# Reading an antibody interface on a bacterial carrier domain

The target is a carrier domain-containing protein from Actinomycetes: MPDTTDTRAAIEAAARDQLSLVLVPEVEPEAIDPGADMVAAYGLTSLNKVLFLTEVCEETGVDLAHFTEHDLADMKTLGDVTEALARHHHATTGA

The starting binder is an antibody Fv, with heavy chain (HC) and light chain (LC) each numbered sequentially: VH: QVQLKQSGPGLVAPSQSLSITCTVSGFSSSRYVVSWVRQPPGKGLEWLGVIVNPDMGLYNSALKSRLTISKDNSKSQVFLKMNSLQSEDTARYYCASLVNVRQYTFYWGQGTSVTVSA VL: DVLMTQSPLSLPVSLGDQASISCRSSQSLVNSQGPNYIEWYLQKPGQSPKLLIYKLSKRASGVPNRFSGSGSGTDFTLKISRVEAEDLGVYYCFQQAQDPMTFGGGTKLEIK

Predicted starting complex, target first:
């Protein structure tokens, strides 16, 4: 069985890197508060959220097809993104 | 070499529907993000929407009620469909794809001229 | 909706001149962390638009360093330090800070 702690940590690291890349001004990956609302705290735009998610899915092997517009709206924090991808990473790997 | 090639009708009757196909080639995966932009003759650009997968996209809210963007990965095609066309919808329609988020590289289709006859 | 107003509508220049193109938004685009998500595009006659600047001030791949973007709040500027013949065309600003994303009306850069 995959180790959910290692998988989640890898997904979080990728999400931190990709969020850092789309933000203006840049925020160090380690400085991103995983509990902060990405729009309110960091000014994440709707387009950049889509691009950010696409890149994290590419890096982590999570199938982007699992996510809908509704799922996107529910991902308000970095923690939300990590949790959602970790959930579907197991489903993709377990399939 | 990434390429976006467009096909679709040039002349459409009022109140009819428009369908434009954007065929994408040269990507190494089906994870391409396609935007649509239109430009009325002699006027500026208007953003229409973007699609990532069938259930995840962003749309210009003013056009959302009559605009559909869809994607067929088996054919590497993205479709723009717009209903209830009026003369104000006369424009050149472009598809564009962001290929590399880090370098922010876009590739554009050649554009499709659509005239809604008065 | 955010209205993006460009000025001037037409900017006649001589080759080698500096050119400055203004874009003003109808409401502030500054997020809590700083500069706005502003892009600049060039469209030459008969061609598709080409990205020049993204994230307010970053040059797209292959764009010469004579192009620079700046601004804050509601006021944004594209500068060309030395205009060359290949720079002629219509310039559009674009905001992706707030939905719906919107373009400016365009500024035509042309020879005097």
């Amino acid at each position: 069985m995959p180790d959910t702690t290692d998988t989640r940590a890898a997904i979080e690291a990728a999400a931190r890197d990709q969020l850092s890349l789309v933000l203006v001004p840049e925020v160090e990956p380690e400085a991103i508060d995983p509990g902060a609302d990405m729009v309110a705290a960091y000014g994440l735009t709707s387009l950049n959220k889509v691009l950010f998610l696409t890149e994290v899915c590419e890096e982590t092997g999570v199938d982007l097809a699992h996510f809908t517009e509704h799922d996107l709206a529910d991902m308000k924090t970095l923690g939300d993104v990590t949790e959602a991808l970790a959930r579907h990473h197991h489903a993709t790997t377990g399939a | 070499q990434v390429q976006l090639k467009q096909s679709g009708p040039g002349l459409v009757a009022p109140s009819q529907s428009l369908s434009i196909t954007c065929t994408v080639s040269g990507f190494s995966s089906s994870r391409y993000v396609v935007s649509w932009v239109r430009q009325p003759p002699g006027k500026g650009l208007e953003w229409l929407g973007v699609i990532v997968n069938p259930d995840m996209g962003l749309y210009n809210s003013a056009l959302k009620s009559r605009l559909t963007i869809s994607k067929d990965n088996s054919k590497s095609q993205v479709f723009l469909k717009m209903n209830s066309l009026q003369s104000e919808d006369t424009a050149r329609y472009y598809c564009a794809s962001l290929v590399n988020v880090r370098q922010y590289t876009f590739y554009w289709g050649q554009g499709t001229s659509v005239t809604v006859s008065a | 909706d955010v209205l993006m107003t460009q000025s001037p509508l037409s900017l006649p220049v001589s080759l080698g001149d500096q050119a400055s193109i203004s874009c003003r938004s109808s409401q502030s685009l500054v997020n809590s962390q700083g500069p706005n998500y502003i892009e600049w595009y060039l469209q030459k006659p008969g061609q598709s638009p080409k990205l020049l600047i993204y994230k307010l001030s970053k040059r797209a791949s292959g764009v010469p360093n004579r192009f620079s973007g700046s601004g804050s709040g509601t006021d944004f500027t594209l500068k060309i330090s030395r205009v060359e013949a290949e720079d002629l065309g219509v310039y559009y600003c674009f905001q992706q800070a707030q939905d719906p994303m919107t373009f400016g009306g365009g500024t035509k850069l042309e020879i005097k």

Every structure and every change in binding described here is a computer model's prediction; none of it has been observed in an experiment.

## Design 1

Evaluate HC Arg31→Asn/HC Met56→Ile/HC Gly57→Gln/LC Met101→Pro against the starting binder, the first running best: better binder, worse binder, or equivalent?

Equivalent, by prediction, so the starting binder remains the running best. In CDR-H1, Arg31 pairs its charge with the target's Glu58 and rests against Cys57. Asn31 gives that up, but its side chain hydrogen-bonds the backbone of Val62 and Leu64. In CDR-H2, Ile56 keeps Met56's contacts with Phe67, Thr68 and Leu72, while Gln57 loses a marginal touch on Glu69. In CDR-L3, Pro101 only grazes Leu47, where Met101 sat firmly. Gains and losses may offset each other, but four mutations together cannot show which matter.

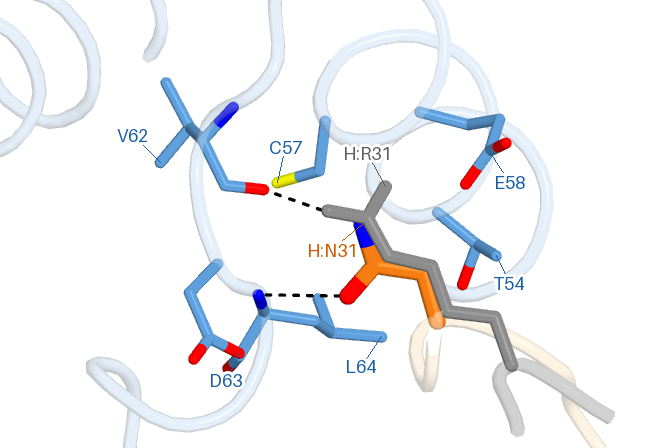
Close-up of HC Arg31→Asn with the target's Thr54, Cys57, Glu58, Val62, Asp63 and Leu64; old side chain gray, new one orange, target residues blue. Throughout, dashed lines are the polar contacts of just the one model drawn; the text counts only contacts that most of the models share.

## Design 2

Does LC Tyr37→Arg give this binder better predicted affinity for the target than the running best has?

No, poorer predicted affinity, and the mutation is dropped. Tyr37, in CDR-L1, lies against the target's Val24 and Thr45 and hydrogen-bonds the backbone of Val24. Arg37 keeps Thr45 and finds the backbone of Val22 and Gly43, but loses Val24 altogether. The likely reason is that a charged side chain suits nonpolar Val24 less well than an aromatic ring does. New hydrogen bonds do not make up for it.

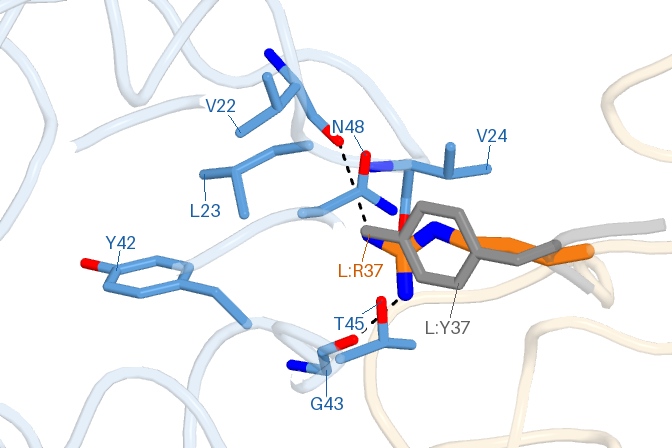
Close-up of LC Tyr37→Arg with the target's Val22, Leu23, Val24, Tyr42, Gly43, Thr45 and Asn48.

## Design 3

Give me a call on HC Gly57→Val/HC Leu58→Thr/HC Val101→Ala/LC Ser32→Ala: keep, cut, or indifferent?

Cut; binding is predicted to worsen. Val57 merely grazes the target's Glu69, as Gly57 did. The other three sites all lose something: Thr58 (CDR-H2) no longer reaches Ser46, Ala101 (CDR-H3) only brushes Val22, Leu51 and Glu55, where Val101 rested firmly, and Ala32 (CDR-L1) cannot make Ser32's hydrogen bond to the backbone of Ala40. Smaller or less suitable side chains probably leave the surface less well covered, though no single mutation can be blamed.

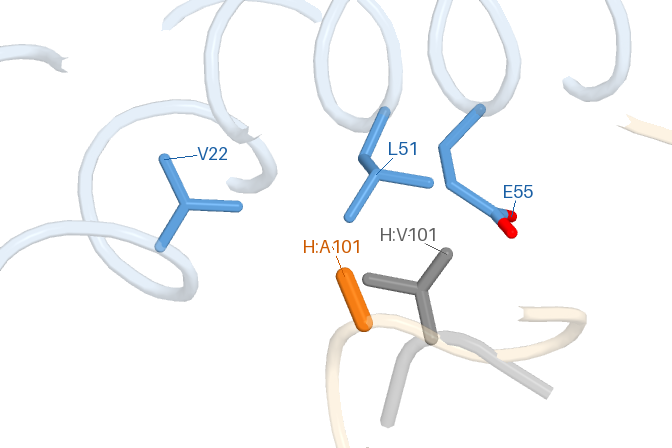
Close-up of HC Val101→Ala with the target's Val22, Leu51 and Glu55.

## Design 4

I am working through a panel of designs and would really appreciate your view: does HC Arg31→Asn/LC Asn36→Ser make the binder stick better to the target?

Yes, it is predicted to improve binding, and both mutations carry forward in a new running best. Asn31 again trades Arg31's salt bridge with the target's Glu58 for hydrogen bonds to the backbone of Val62 and Leu64, and HC Ser28 now hydrogen-bonds Glu58. LC residue 36, in CDR-L1, touches the target neither as Asn nor as Ser. The contacts therefore point towards Asn31, whose polar side chain seems to suit this backbone, but the pair is not separated, and Asn31 brought no gain in design 1's company.

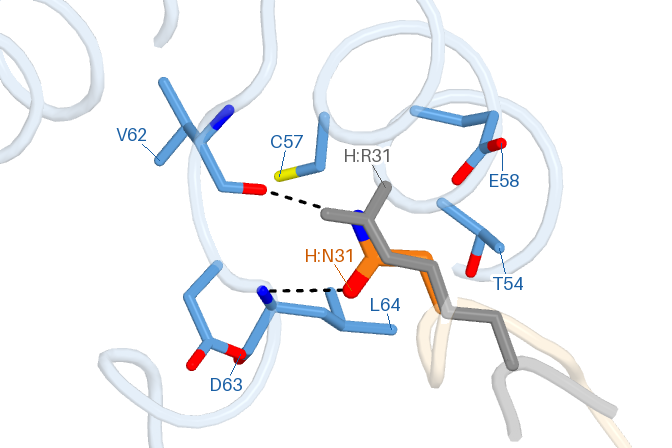
Close-up of HC Arg31→Asn with the target's Thr54, Cys57, Glu58, Val62, Asp63 and Leu64.

## Design 5

Characterise the predicted effect of HC Ser30→Pro/HC Met56→Ile on binding to the target.

Neutral: binding is predicted to be unaltered, and the running best stands. Ser30, in CDR-H1, has only a marginal touch on the target's Asp63, which Pro30 loses. At position 56, Ile gives up Leu53 but still covers Phe67, Thr68 and Leu72. One nonpolar side chain probably stands in for another here.

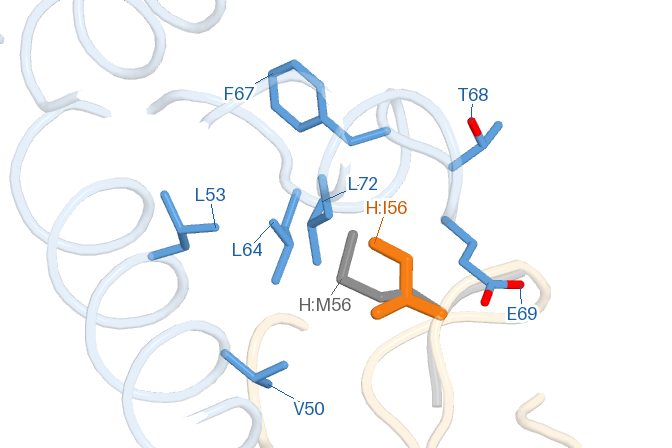
Close-up of HC Met56→Ile with the target's Val50, Leu53, Leu64, Phe67, Thr68, Glu69 and Leu72.

## Design 6

Evaluate HC Arg102→Pro: better binder, worse binder, or equivalent?

Worse binder, by prediction, so Arg102 stays. This CDR-H3 arginine lies along the target's Leu21; Pro102 reaches nothing. HC Val101 also loses Leu21, and in CDR-H1 the Ser28 bond to Glu58 and Asn31's contact with Leu64 disappear. Proline is shorter and uncharged, which plausibly explains the local loss; the contacts do not show why CDR-H1 changes too.

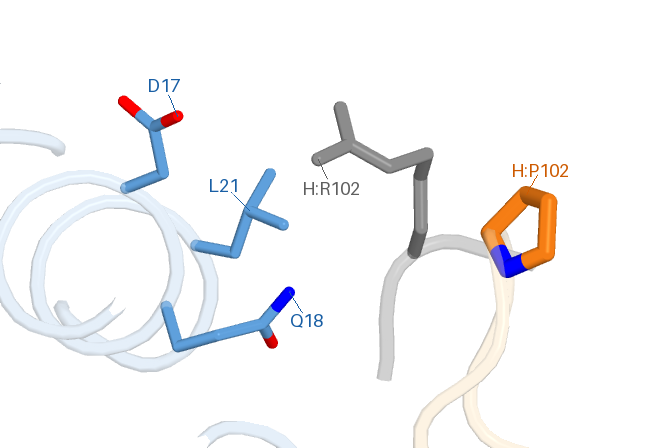
Close-up of HC Arg102→Pro with the target's Asp17, Gln18 and Leu21.

## Design 7

Does HC Val52→Ala give this binder better predicted affinity for the target than the running best has?

Yes, far better predicted affinity, and Ala52 joins the running best. Val52, in CDR-H2, sits against the target's Val50 and Leu64; Ala52 only grazes them and Thr54. Its neighbours rearrange: HC Val50 and HC Leu58 now reach Leu47, and HC Asn53 moves from Ala65 to Leu64, while HC Val33 loses Val50 and HC Val101 loses Leu51. A smaller side chain may let the loop settle better. The mutation stands alone, so the credit is its own, but this mixed exchange does not explain so large a gain.

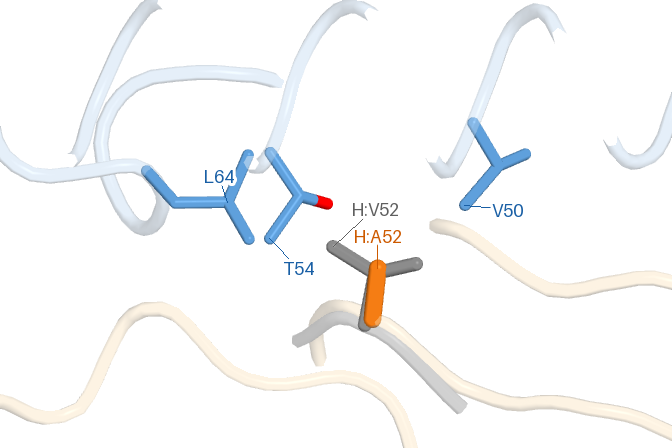
Close-up of HC Val52→Ala with the target's Val50, Thr54 and Leu64.

## Design 8

Give me a call on HC Tyr32→Gln/HC Arg102→Gly/LC Ala97→Ile/LC Asp99→Gly: keep, cut, or indifferent?

Cut; binding is predicted to worsen greatly. Gly102 abandons the target's Leu21, and Gly99, in CDR-L3, loses Asp99's hydrogen bond to Ser46. Gln32 gives up a slight touch on Thr54, and Ile97 grazes Thr45 just as Ala97 did. HC Asn31 also loses its bonds to the backbone of Val62 and Leu64. Glycine has no side chain with which to replace Arg or Asp, a probable part of the damage, but the shares cannot be divided.

## Design 9

I have another design and would appreciate your view: does HC Val99→Arg/LC Gln33→Asn make the binder stick better to the target?

No, binding is predicted to stay roughly where it was, and neither mutation is adopted. Yet the contacts look richer. Arg99, in CDR-H3, forms a salt bridge with the target's Glu55, which Val99 only grazed. Asn33, in CDR-L1, keeps Pro25, adds Tyr42, and hydrogen-bonds the backbone of Ala41 and Tyr42. Polar groups must shed water to make such bonds, which may cancel the benefit.

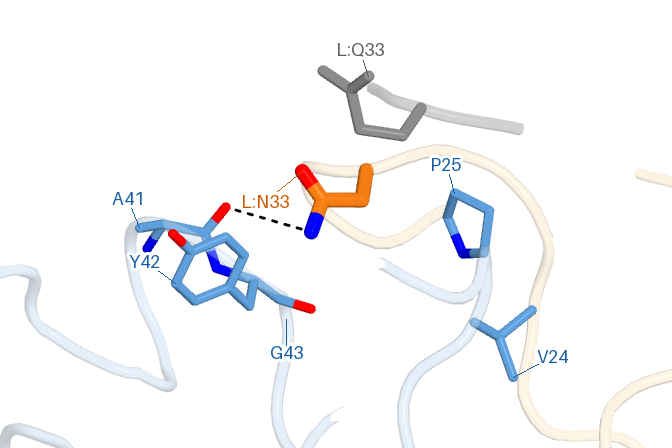
Close-up of LC Gln33→Asn with the target's Val24, Pro25, Ala41, Tyr42 and Gly43.

## Design 10

Characterise the predicted effect of HC Asp55→Glu/HC Val101→Gly on binding to the target.

Unfavourable: binding is predicted to suffer, and the running best is unchanged. HC Glu55, in CDR-H2, preserves everything HC Asp55 did: contact with the target's Thr68 and a backbone-to-backbone hydrogen bond with Glu69. Gly101 only skims Gln18, Leu21 and Glu55, whereas Val101 rests on Leu21, Val22 and Glu55. Losing a nonpolar side chain is the likelier cause, though the pair is not separated here.

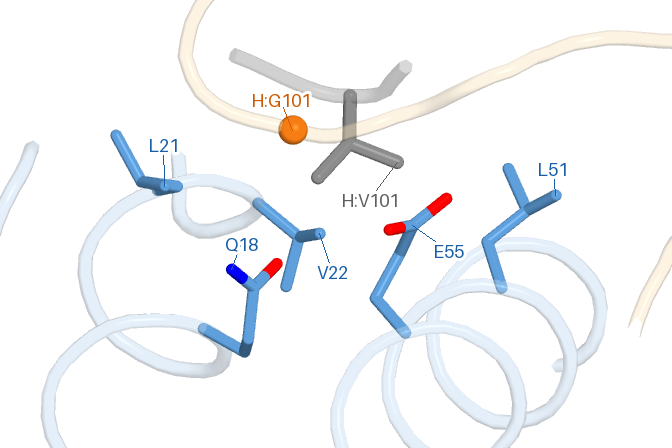
Close-up of HC Val101→Gly with the target's Gln18, Leu21, Val22, Leu51 and Glu55.

## Design 11

Evaluate HC Asp55→Glu/LC Asp99→Ser: better binder, worse binder, or equivalent?

Equivalent, by prediction; the running best stays. HC Glu55 again reproduces HC Asp55's contacts with the target's Thr68 and Glu69, as expected when one acid replaces another. LC Ser99 loses the hydrogen bond to Ser46, and LC Gln96 loses one to Thr45. Those two bonds seem to contribute little, unless something unseen offsets them.

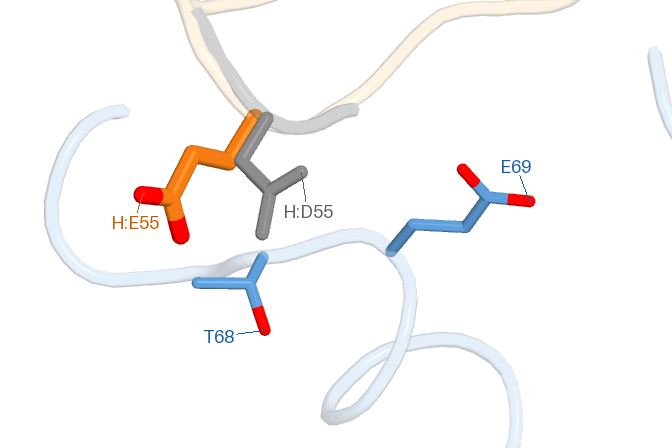
Close-up of HC Asp55→Glu with the target's Thr68 and Glu69.

## Design 12

Does HC Leu98→Tyr/LC Gln33→Met/LC Pro35→Leu/LC Met101→Arg give this binder better predicted affinity than the running best has?

No, about equal predicted affinity, so none is carried forward. Tyr98, in CDR-H3, still covers the target's Leu51. Met33 holds Pro25 and adds Val27 and Tyr42; Leu35 holds Val24 and adds Pro25. Arg101 exchanges Leu47 for a hydrogen bond to Ser46. HC Arg102 gains a salt bridge with Glu59, but LC Tyr37, Gln96 and Asp99 each lose a hydrogen bond. Extra nonpolar cover on CDR-L1 may simply be paying for those losses.

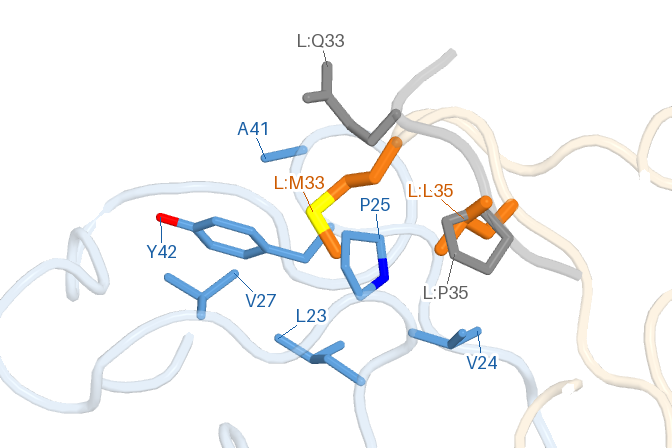
Close-up of LC Gln33→Met and LC Pro35→Leu with the target's Leu23, Val24, Pro25, Val27, Ala41 and Tyr42.

## Design 13

Give me a call on HC Asn31→Ser/HC Asn53→Gly/HC Met56→Ile/LC Met101→Pro: keep, cut, or indifferent?

Indifferent; binding is predicted to be flat, and the running best keeps its residues. Ser31 retains the target's Glu58 but drops the hydrogen bonds to it and to the backbone of Val62 and Leu64. Gly53 loses Asn53's bonds to the backbone of Leu64 and Phe67. Ile56 swaps Leu53 and Leu72 for Val50, and Pro101 only skims Leu47. So much is lost that a flat result is surprising, and the contacts do not explain it.

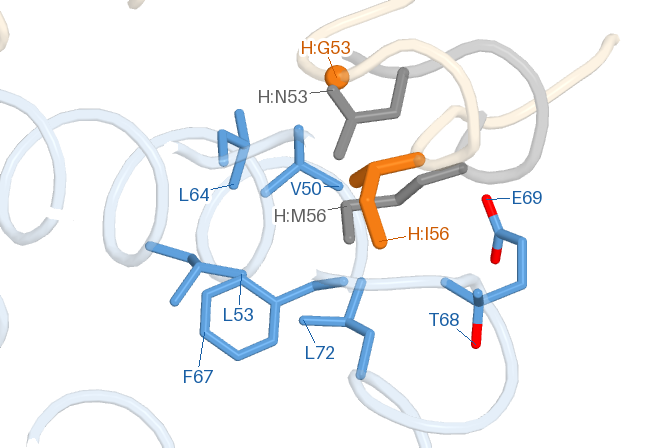
Close-up of HC Met56→Ile and HC Asn53→Gly with the target's Val50, Leu53, Leu64, Phe67, Thr68, Glu69 and Leu72.

## Design 14

Here is one more for your view: does HC Ala52→Val/HC Tyr104→Met/LC Pro35→Val/LC Lys55→Glu make the binder stick better to the target?

No, it is predicted to make binding much worse. Val52 restores the earlier contacts with the target's Val50 and Leu64. Met104, in CDR-H3, loses light touches on Asn48 and Leu51, while Val35 still covers Val24. In CDR-L2, Lys55 forms a salt bridge with Glu26 and hydrogen-bonds the backbone of Leu21 and Leu23; LC Glu55 keeps only Val24. Placing negative charge near Glu26 probably hurts, and undoing Ala52 may too, but the mutations are not separated.

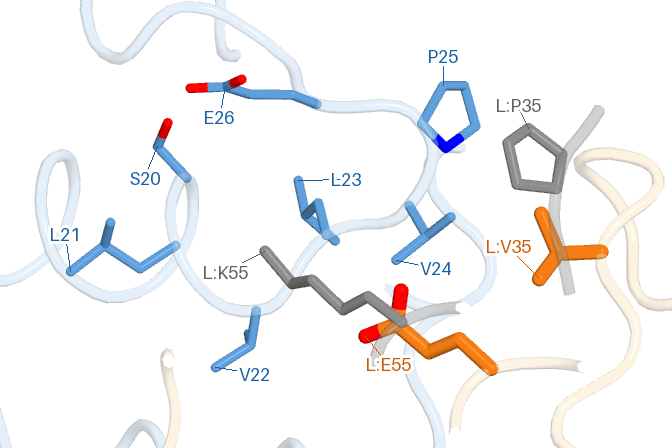
Close-up of LC Lys55→Glu and LC Pro35→Val with the target's Ser20, Leu21, Val22, Leu23, Val24, Pro25 and Glu26.

## Design 15

Characterise the predicted effect of HC Gly57→Lys/HC Leu98→Gly/LC Pro35→Arg/LC Tyr37→Trp on binding to the target.

Neutral: binding is predicted to be unaltered, and nothing is adopted. Lys57 grazes the target's Glu69 as Gly57 did. Gly98 loses Leu51, but HC Val101 picks it up. Arg35 keeps Val24 and adds Pro25. Trp37 gives up Tyr37's backbone hydrogen bonds and Thr45, yet holds Val24 and gains Val22 and Asn48. Keeping an aromatic ring at 37 may help explain why this set escapes the penalty predicted for Arg37.

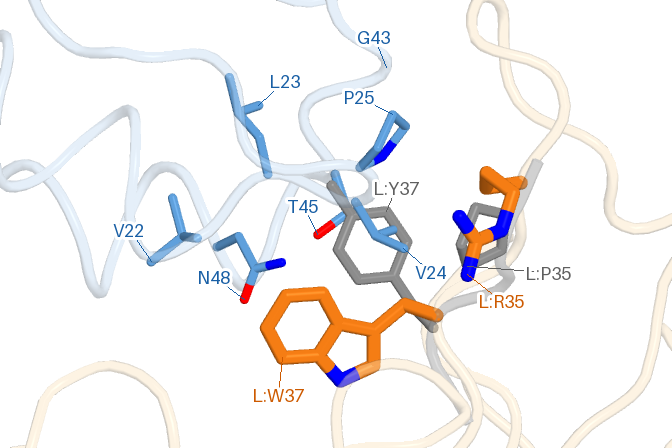
Close-up of LC Tyr37→Trp and LC Pro35→Arg with the target's Val22, Leu23, Val24, Pro25, Gly43, Thr45 and Asn48.

## Design 16

Evaluate HC Val99→Arg/LC Gln33→Asn/LC Pro35→Gly/LC Ala97→Gln: better binder, worse binder, or equivalent?

Better binder, by prediction, and all four mutations enter the running best. Arg99 pairs with the target's Glu55, and Asn33 touches Pro25 and Tyr42. Gly35 only skims Val24 and Pro25, and Gln97 grazes Thr45 as Ala97 did. HC Arg102 gains a salt bridge with Asp17, and HC Asn100's backbone hydrogen-bonds Glu55. Arg99 and Asn33 were flat together in design 9, so the gain needs Gly35, Gln97 or the combination. More pairing of positive with negative charge may contribute.

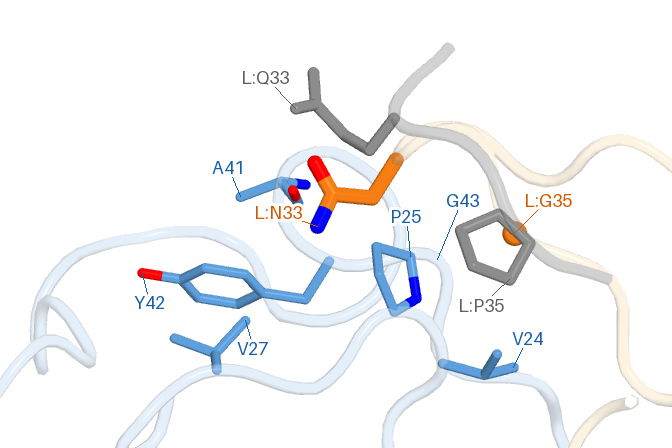
Close-up of LC Gln33→Asn and LC Pro35→Gly, the old binder laid onto the new pose, with the target's Val24, Pro25, Val27, Ala41, Tyr42 and Gly43.

## Design 17

Does HC Ser29→Lys/HC Val33→Phe/HC Leu58→Phe/LC Asn33→Gln give this binder better predicted affinity than the running best has?

No, about equal predicted affinity; the running best stays. Lys29 loses Ser29's hydrogen bond to the target's Glu58. Phe33, in CDR-H1, keeps Leu51 and Thr54 and adds Leu47 and Val50, while Phe58 keeps Ser46 and Val50 but drops Leu47. LC Gln33 holds Pro25 and Tyr42 and hydrogen-bonds their backbone. The larger aromatic side chains fit this nonpolar patch, perhaps without covering much that was exposed.

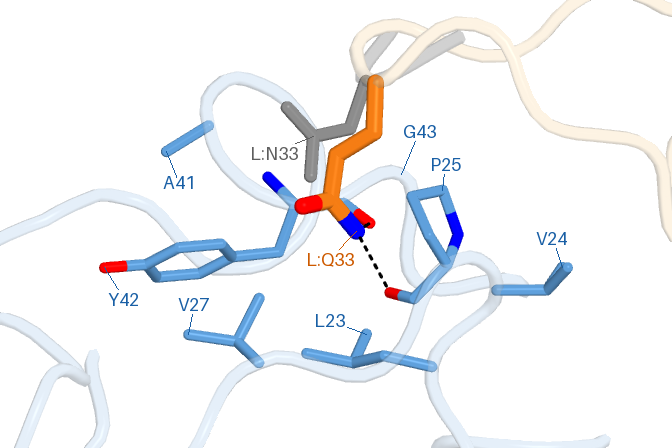
Close-up of LC Asn33→Gln with the target's Leu23, Val24, Pro25, Val27, Ala41, Tyr42 and Gly43.

## Design 18

Give me a call on HC Asp55→Glu/HC Val101→Gly, now in the current running best: keep, cut, or indifferent?

Indifferent; binding is predicted to be flat, and neither mutation is kept. HC Glu55 once more matches HC Asp55 at the target's Thr68 and Glu69. The same pair was predicted to be worse in design 10, when Val101 rested firmly on the target. In this running best Val101 only grazes Gln18, Leu21 and Glu55, and so does Gly101, so there is probably little left to lose.

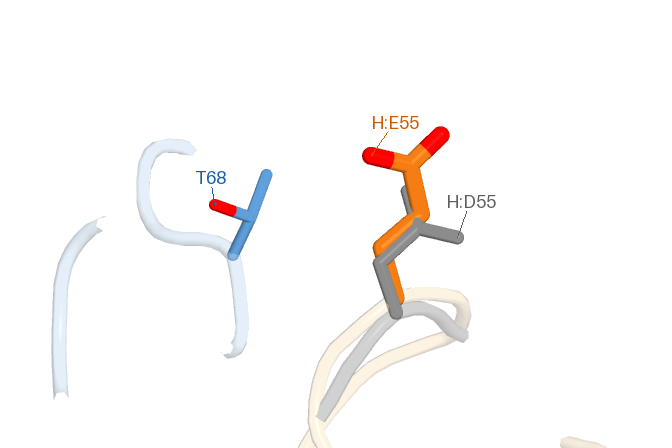
Close-up of HC Asp55→Glu with the target's Thr68.

## The overall best

Design 16 finishes as the overall best, predicted to bind far better than the starting binder. It carries HC Arg31→Asn/HC Val52→Ala/HC Val99→Arg and LC Gln33→Asn/LC Pro35→Gly/LC Asn36→Ser/LC Ala97→Gln: VH: QVQLKQSGPGLVAPSQSLSITCTVSGFSSSNYVVSWVRQPPGKGLEWLGVIANPDMGLYNSALKSRLTISKDNSKSQVFLKMNSLQSEDTARYYCASLRNVRQYTFYWGQGTSVTVSA VL: DVLMTQSPLSLPVSLGDQASISCRSSQSLVNSNGGSYIEWYLQKPGQSPKLLIYKLSKRASGVPNRFSGSGSGTDFTLKISRVEAEDLGVYYCFQQQQDPMTFGGGTKLEIK

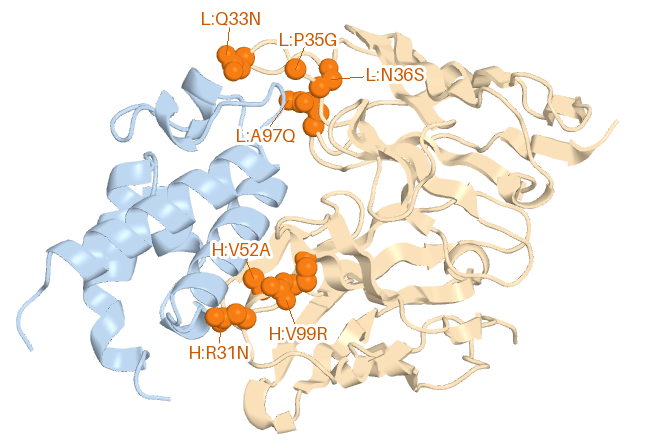
The whole final complex, target pale blue and binder pale orange, with the side chains that differ from the start as orange spheres.

## What this target wants from a binder

The predictions favor a small residue at HC 52. Alanine there brings the clearest gain, and valine's return comes with a large loss, though in mixed company. Around it, the target's Leu47, Val50, Leu51, Leu64 and Phe67 call for nonpolar side chains: Leu or Phe at HC 58, Val or Phe at HC 33, Met or Ile at HC 56.

The target's acids favor positive charge in particular places. HC Arg102 is worth keeping: proline alone weakens predicted binding, and glycine appears in a much worse set. LC Lys55 suits Glu26, and an acid there is best avoided. HC Arg99 pairs with Glu55 but shows no benefit without further changes. Charge is not a universal answer, since Asn31 replaces an arginine facing Glu58 in the best design.

At LC 37 an aromatic residue is favored: arginine alone is worse, while tryptophan is tolerated within a set. HC 55 accepts either acid. LC 33 tolerates Asn, Gln or Met, and LC 101 tolerates Met, Pro or Arg, at least in the sets tried. HC Val101 matters only when it rests firmly on the target, so a mutation's value should be judged again whenever the surrounding design changes.